Client: Here is my target, a bacterial CYTH domain-containing protein: MREIEIKAHVTDGATIRVALARQGVVLSQPVTQHDVVWGAPGVDGGNDNTSPWLRIRSEKKGEDERHIFTLKRSVTNQLDSIEHETGIDDPEQMVNIINELGYVLYSDLTKTRQKAQIGDIEICLDTVEGLGDFIEAEKLVADDAEYQPVIDELWALFDEIGVSRDKEVTDGYDVLMNKRLGKE

And here is the starting antibody Fv: VH: EVQLVESGGGLVQPGRSLRLSCTASGFMFQLFRMDWVRQAPGKGLEWVAEIEKEKRDYHTEYAESVKGRFTISRDDSKSIVYLQMNSLRTEDTALYYCTRGDLPILLKDDNHNMKVWGKGTTVTVSS VL: DIQMTQSPSSVSASVGDRVTITCRASQSVSSKLNWYQQKPGKAPKLLIYKASTLQSGVPSRFSGSGSGTDFTLTISSLQPEDFASYFCQQGDSLPLTFGGGTKVEME

Co-folded model of the target and the binder:
């Protein structure tokens, strides 16, 4: 399975929330996610598109904490990727394993996310600590699906809810944070 | 193996300065906040200072007893925490421990603890 | 600042005894309370975190309970290696604060 997504900066979250409500869309409860990302060994910063990225995501849902390990490999850009993921019981041991594999820490981010589903498209409204507010739309497709028709569909949805393409962001949050910190 | 090794302690006169160092190894240092805790001879434990990780802008906090005189800092490239101690007083005489907590997983349930301790370095402030 | 009042300050006990140590916070710390053991000449060792979770490698005779302001550390059957000092510490807010300690010594 291949994940294709678009992202835009949000300056008027209230208008977007109204537009979603008019379509009968229900936003999930906010979930705080702590993401730690590592890049491949032997490549400074892990910027090589031929090497995967590793992520531990920690979420709390009610009384239960869960930790998710993800391998992510870019296909055309950072927002077009192949992902494999599984739950893990012991994130500190996973950090030790990643360290022993020689992977290099790339980013450490915290965001608060609300989700909505519109057909087969997932919308995410994000407040990212230190970066501000964003909206994403994503769709899971077959590995051989054509990229541009999916992108056009996602932007057509954004147009309907008042998200202008001139607010487009093509970098992932980890890249954006590293640019803010002067580590680009 | 996870280790914290303190150094820089010694005998000094009141009003002088010392800089303590704590070298960390065996874990990804940049993911953790770091603390200093001290114990005067025959006394209990006193928290001294904490420094946050880079994503929290290396925010520092100090016990009231040392505020304005002590400065905690870190060098993530060397995995070292420092405690610069200025205007030392006899009541600063203690064994100084460098400590590390658990991996911070979620912000809202963050429990500051001291899971890893060094052996400490002794500071004696005496005429 | 959150004051931590720990009692008793010392206890004399024999091997096999049940030992109970209490810790009271001046305001709620939810479950963010930690317990440490310190033997003479050694660094403290984390026993229990989040009020009731045993640290890896800690024997099951140690247990912790409580939330909010009142917390208890229990040693169900004291062993020779348990003669030591014990400290509670709140991890909820800065400045971090410790209880005054409890020395558990042989009767």
């Amino acid at each position: 399975m291949r994940e294709i997504e678009i992202k835009a900066h949000v300056t008027d979250g209230a208008t977007i929330r109204v537009a979603l409500a008019r379509q009968g869309v229900v936003l999930s409860q906010p979930v705080t996610q702590h993401d730690v990302v590592w890049g491949a060994p032997g490549v400074d910063g892990g910027n090589d598109n031929t090497s995967p990225w590793l992520r531990i995501r920690s979420e709390k849902k009610g009384e239960d904490e869960r930790h998710i390990f993800t391998l992510k490999r870019s296909v055309t850009n950072q927002l077009d990727s192949i992902e494999h993921e599984t739950g893990i019981d012991d994130p500190e041991q996973m950090v030790n394993i990643i360290n022993e594999l020689g992977y290099v820490l790339y980013s450490d981010l915290t965001k608060t996310r609300q989700k909505a589903q519109i057909g087969d498209i997932e919308i995410c409204l994000d407040t990212v600590e230190g970066l501000g507010d964003f909206i994403e739309a994503e769709k899971l497709v077959a590995d051989d699906a054509e990229y541009q028709p999916v992108i056009d569909e996602l932007w057509a949805l954004f147009d309907e809810i008042g998200v202008s393409r001139d607010k487009e962001v093509t970098d992932g949050y980890d890249v954006l944070m590293n640019k803010r910190l002067g580590k680009e | 193996e996870v280790q914290l090794v303190e150094s820089g302690g010694g005998l000094v006169q009141p009003g002088r300065s010392l800089r303590l160092s704590c070298t960390a190894s065996g874990f990804m240092f940049q993911l953790f906040r770091m603390d200093w805790v001290r114990q005067a001879p025959g006394k209990g434990l006193e928290w001294v200072a904490e420094i946050e990780k880079e994503k929290r802008d290396y925010h520092t906090e100090y016990a009231e007893s040392v505020k304005g005189r002590f400065t905690i800092s870190r060098d993530d490239s060397k995995s070292i925490v420092y405690l610069q101690m200025n205007s030392l007083r006899t009541e600063d005489t203690a064994l100084y421990y460098c400590t590390r907590g658990d991996l911070p997983i979620l912000l809202k349930d963050d429990n500051h603890n001291m899971k890893v301790w060094g052996k400490g370095t002794t500071v004696t402030v005496s005429s | 600042d959150i004051q931590m009042t720990q009692s008793p300050s010392s206890v004399s006990a024999s091997v096999g005894d049940r030992v109970t140590i209490t810790c009271r916070a001046s305001q709620s710390v939810s479950s963010k309370l930690n317990w440490y053991q310190q033997k003479p000449g050694k660094a403290p060792k984390l026993l229990i975190y989040k009020a009731s979770t045993l640290q890896s490698g800690v024997p099951s005779r140690f247990s912790g309970s409580g939330s909010g302001t009142d917390f208890t550390l229990t040693i169900s059957s004291l062993q020779p290696e348990d003669f030591a000092s014990y400290f509670c510490q709140q991890g909820d807010s800065l400045p971090l604060t410790f209880g005054g300690g409890t020395k558990v010594e042989m009767e």

Where does it sit?

Consultant: Its VH loops cover target strands carrying His34, Val36 and Asp108, and a helix carrying Glu92 and Val95. Numbering is sequential along each chain, and binder residues are marked VH or VL. The structures and binding outcomes are all computed, with no experimental test.

Client: VH Leu103, in CDR-H3, rests against target Pro91. Leu103Trp would impair recognition. True?

Consultant: Not true; predicted recognition improves, making this the running best. Tryptophan keeps that contact, adds target His34, Val36 and Val95, and hydrogen-bonds to Ser58. Its larger ring probably fills space that leucine leaves empty.

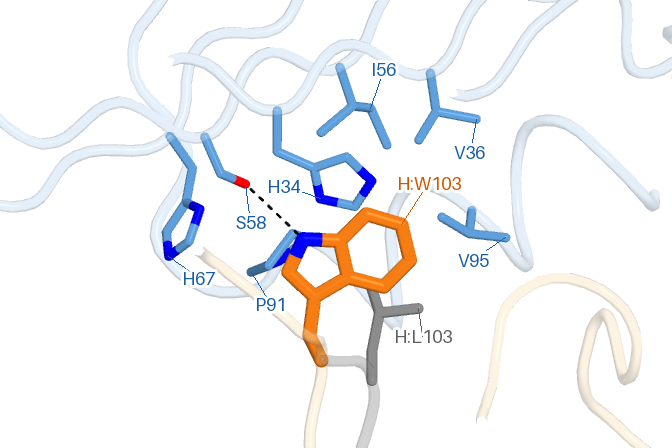
VH Leu103Trp, with the old side chain gray, the new one orange, and target residues including His34, Ser58 and Pro91 blue. Only one of the repeated predictions is pictured each time, with dashes for its possible hydrogen bonds; the discussion ignores those that don't recur across predictions.

Client: VH Met28, in CDR-H1, touches target Trp38, Val95 and Asn99. Will Met28Val engage the target more strongly?

Consultant: No, about as strongly in the predictions, so methionine stays. Valine keeps only target Val95, suggesting the other contacts contribute little.

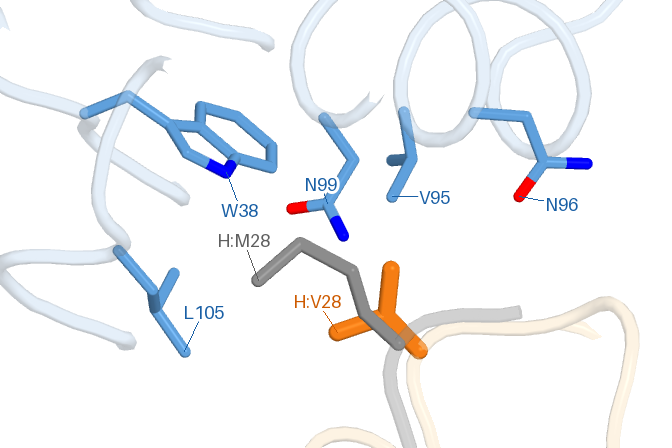
VH Met28Val near target Trp38, Val95 and Asn99.

Client: VH Leu106, in CDR-H3, lies against target Thr32 and Lys60. True or false: Leu106Ser would favor binding.

Consultant: True, as modelled, and it carries forward. Serine only grazes target Thr32, Thr110 and Glu129. The contacts don't explain the gain, though a small polar residue may suit these polar surroundings.

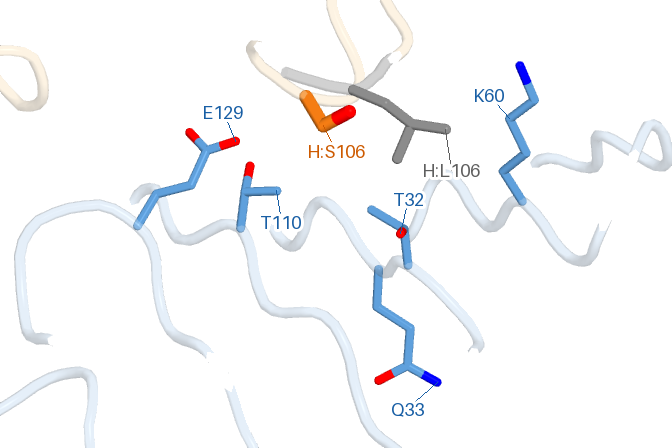
VH Leu106Ser near target Thr32, Lys60, Thr110 and Glu129.

Client: VH Glu54, in CDR-H2, touches target Leu181 and forms a salt bridge with Lys183. Is Glu54Tyr likely to make the binder stickier?

Consultant: No, it is predicted to be far less sticky, and is dropped. No reliable pose emerges, but tyrosine lacks the charge for that bridge, a plausible cause.

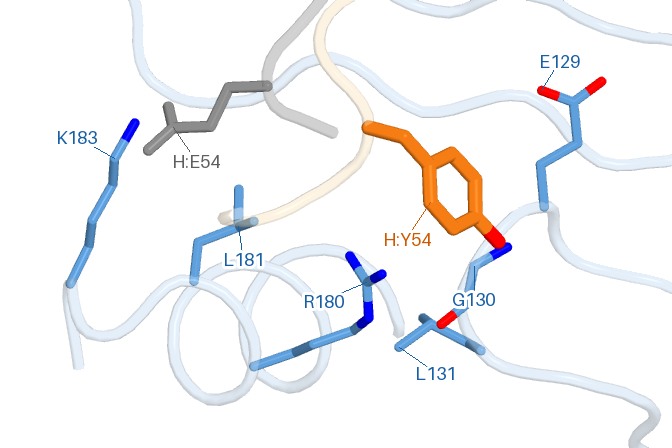
VH Glu54Tyr overlaid on the earlier pose, near target Leu181 and Lys183.

Client: VH Phe32, in CDR-H1, leans on target Glu92. Up, down or flat: how does Phe32Lys affect binding?

Consultant: Sharply down in the predictions, so phenylalanine stays. Lysine does form a salt bridge with target Glu92, but that apparently cannot make up for the ring's packing.

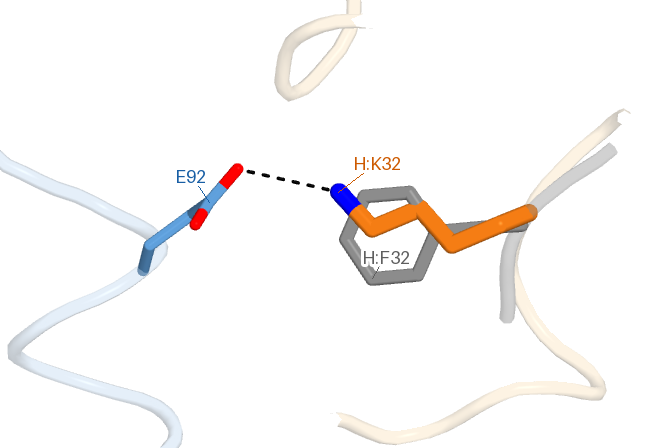
VH Phe32Lys beside target Glu92.

Client: VH Leu31, in CDR-H1, nestles among target Val36, Val95, Leu105 and Asp108. Does Leu31Asn make a weaker binder?

Consultant: Yes, it is computed to be much weaker, and is set aside. Its placement is uncertain; a polar amide probably suits this largely hydrophobic patch poorly.

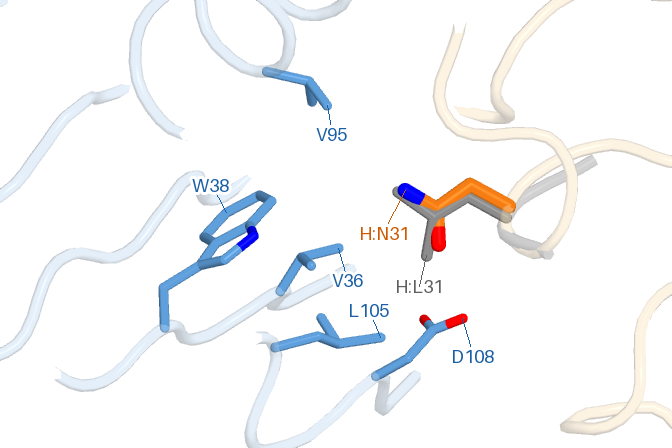
VH Leu31Asn overlaid on the earlier pose, near target Val36, Val95 and Leu105.

Client: VH Leu31Lys, replacing the same leucine in that patch, would impair recognition. True?

Consultant: True, predicted recognition suffers greatly, and leucine stays. There is no dependable pose. Burying a charge likely costs more than nearby target Asp108 could repay.

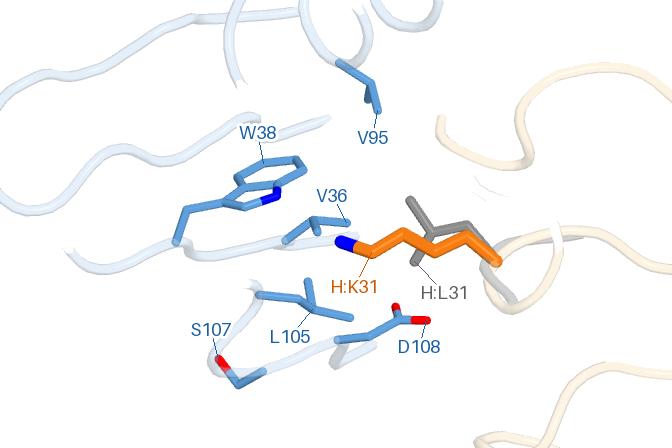
VH Leu31Lys overlaid on the earlier pose, near target Val36, Leu105 and Asp108.

Client: In CDR-H3, VH Trp103 contacts target His34, Val36, Ser58, Pro91 and Val95, while VH Asp109 touches target Lys60. Will Trp103Leu/Asp109Gln engage more strongly?

Consultant: No, far less strongly as modelled, so neither is kept. The pose changes: leucine meets target Val36, Leu105 and Asp108, and glutamine finds no lasting partner. The first design suggests losing tryptophan contributes, but glutamine's share is unknown.

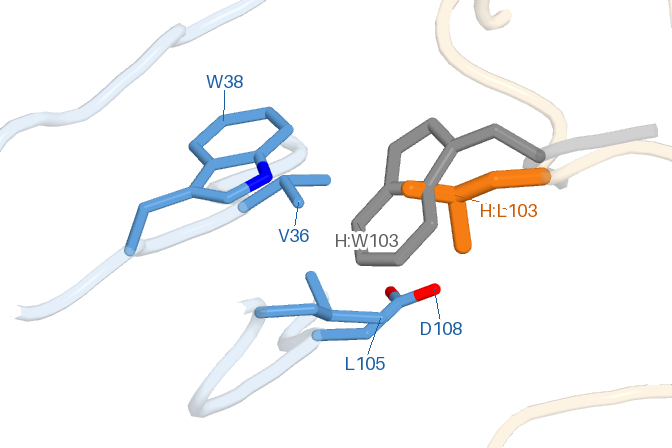
VH Trp103Leu, with the old binder overlaid on the new pose, near target Val36, Leu105 and Asp108.

Client: VH Arg100, in CDR-H3, forms a salt bridge with target Glu92. True or false: Arg100His would favor binding.

Consultant: False; it is expected to disfavor binding heavily, and arginine stays. Histidine hardly reaches target Glu92, and is probably too short and too seldom charged to substitute.

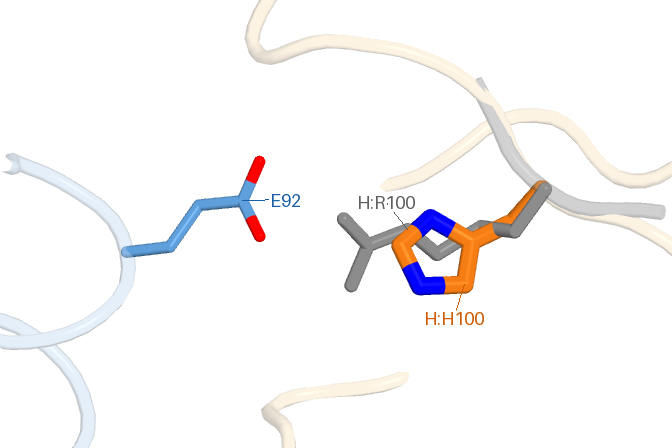
VH Arg100His beside target Glu92.

Client: Back to VH Glu54, which meets target Leu181 and Lys183. Is Glu54Asp likely to be stickier?

Consultant: No, far less sticky by prediction, so it is dropped. The pose is unresolved. Aspartate keeps the charge but is one carbon shorter, suggesting reach matters too.

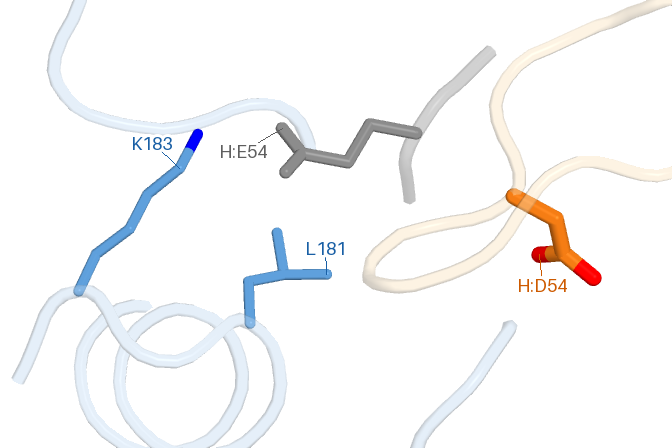
VH Glu54Asp overlaid on the earlier pose, near target Leu181 and Lys183.

Client: VH Arg56, in CDR-H2, forms a salt bridge with target Glu129, as VH Arg100 does with target Glu92. Up, down or flat for Arg56Lys/Arg100Tyr?

Consultant: Computed binding goes steeply down, and both arginines stay. Neither new residue can be placed reliably. Losing the charge at VH position 100 would fit the histidine result, but this design cannot separate the two replacements.

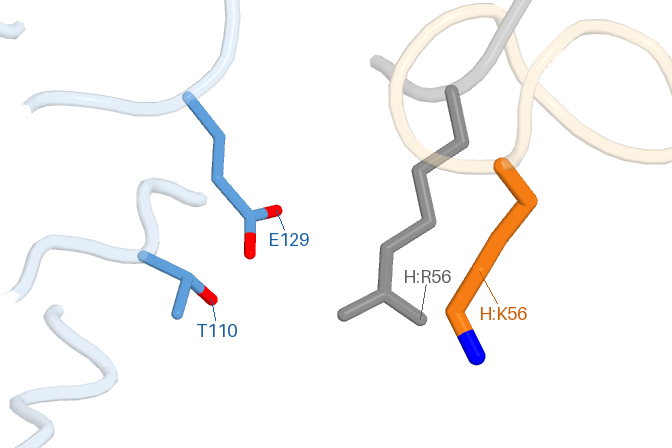
VH Arg56Lys near target Thr110 and Glu129.

Client: I wonder whether VH Leu31His, where leucine meets target Val36, Val95, Leu105 and Asp108, makes a weaker binder.

Consultant: Yes, far weaker in the predictions, and it is not kept. With no trustworthy pose, I can only infer that histidine is too polar or awkwardly shaped here.

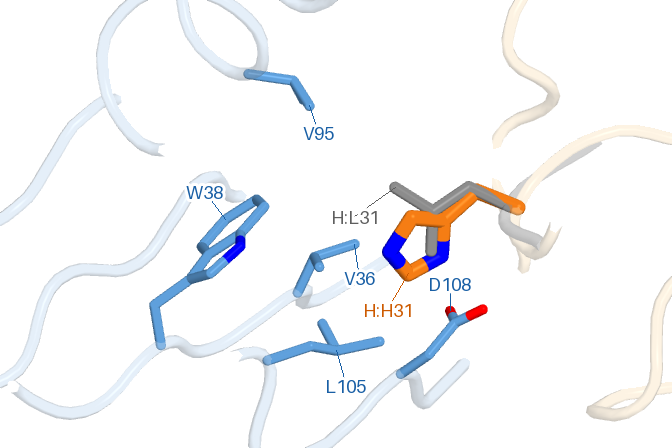
VH Leu31His overlaid on the earlier pose, near target Val36, Val95 and Leu105.

Client: VH Met28 now touches target Trp38, Val95, Asn99 and Leu105. VH Lys55, in CDR-H2, forms a salt bridge with target Asp108 and hydrogen bonds with Thr110 and, through backbone, Arg180. Met28Leu/Lys55Ser would impair recognition. True?

Consultant: Not true; modelled recognition improves, and both join the running best. Leucine keeps target Trp38 and Val95. Serine hydrogen-bonds to target Asp108 and retains the backbone bond, while VH Lys53 gains a hydrogen bond to target His34. The loops may settle better, but neither replacement can take the credit alone.

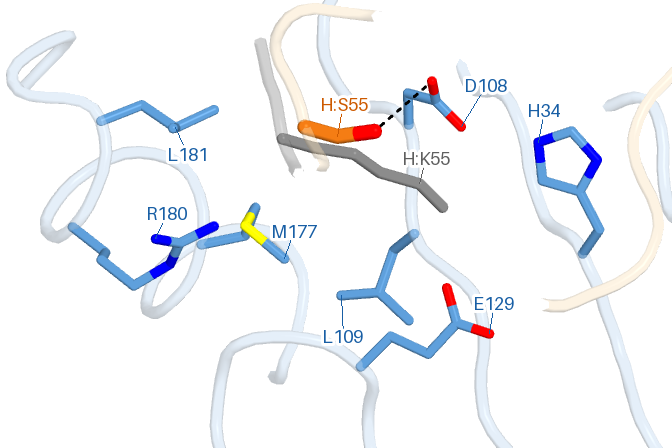
VH Lys55Ser near target His34, Asp108 and Arg180.

Client: VH Leu31 still touches target Val36, Val95, Leu105 and Asp108. Will Leu31Tyr engage more strongly?

Consultant: No, less strongly by prediction, so leucine remains. Tyrosine keeps the three hydrophobic partners and adds packing and a hydrogen bond with target Trp38. However, VH Gln30, Glu54 and Ser55 each lose a contact, so its bulk may disturb the surrounding fit.

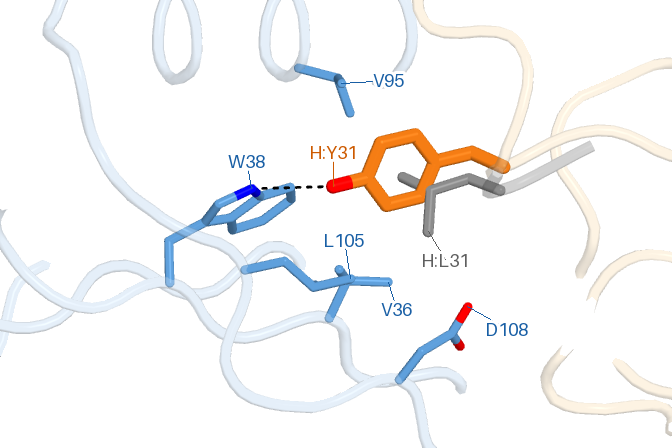
VH Leu31Tyr near target Val36, Trp38, Val95 and Leu105.

Client: In CDR-H2, VH Arg56 and Asp57 form salt bridges with target Glu129 and Arg180, respectively. True or false: Arg56Ser/Asp57Asn would favor binding.

Consultant: False; predicted binding weakens, and the pair is dropped. Both neutral residues merely brush those partners. The lost bridges probably matter, though their shares are unknown and other contacts also shift.

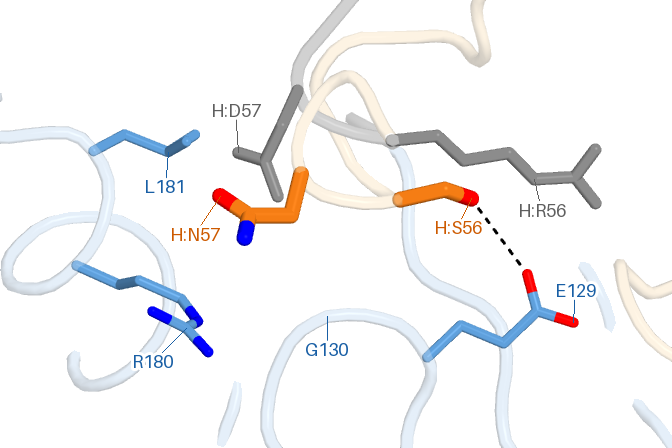
VH Arg56Ser/Asp57Asn near target Glu129 and Arg180.

Client: VH Ser55 hydrogen-bonds to target Asp108 and, through backbone, Arg180. Is Ser55His likely to be stickier?

Consultant: No, expected binding is about unchanged, so serine stays. Histidine lies against target Asp108, Met177 and Leu181, perhaps trading hydrogen bonds for comparable packing.

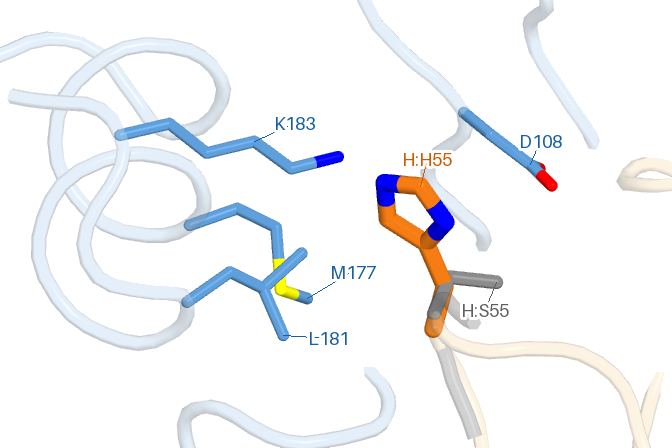
VH Ser55His near target Asp108, Met177 and Leu181.

Client: Which design is best overall?

Consultant: VH Met28Leu/Lys55Ser/Leu103Trp/Leu106Ser, which is predicted to bind far better than the start: VH: EVQLVESGGGLVQPGRSLRLSCTASGFLFQLFRMDWVRQAPGKGLEWVAEIEKESRDYHTEYAESVKGRFTISRDDSKSIVYLQMNSLRTEDTALYYCTRGDWPISLKDDNHNMKVWGKGTTVTVSS VL: DIQMTQSPSSVSASVGDRVTITCRASQSVSSKLNWYQQKPGKAPKLLIYKASTLQSGVPSRFSGSGSGTDFTLTISSLQPEDFASYFCQQGDSLPLTFGGGTKVEME

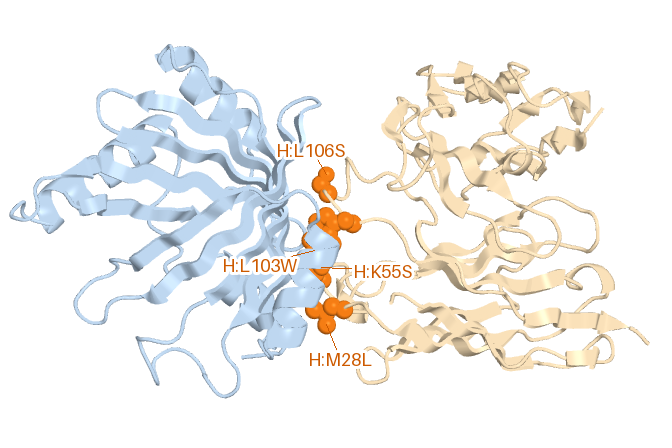
The whole final complex, target pale blue and binder pale orange, with side chains that differ from the start as orange spheres.

Client: So what does this target want from a binder?

Consultant: The predictions favor a well-fitted hydrophobic center over target Val36 and Val95, supplied by a large aromatic, VH Trp103, and a compact aliphatic, VH Leu31. Beside it, target Glu92 is best met by the ring of VH Phe32 and the charge of VH Arg100.

Around the edge, they favor VH Glu54, long enough to reach target Lys183, and the charged pair VH Arg56 and Asp57, facing target Glu129 and Arg180. Serine is preferred to leucine at VH position 106, while VH positions 28 and 55 allow some variety.

They argue against polar, charged or bulky residues at VH position 31, lysine at VH position 32, and shortening or neutralizing VH Glu54 or Arg100. An added salt bridge or hydrogen bond appears to be a poor bargain when it costs a good fit.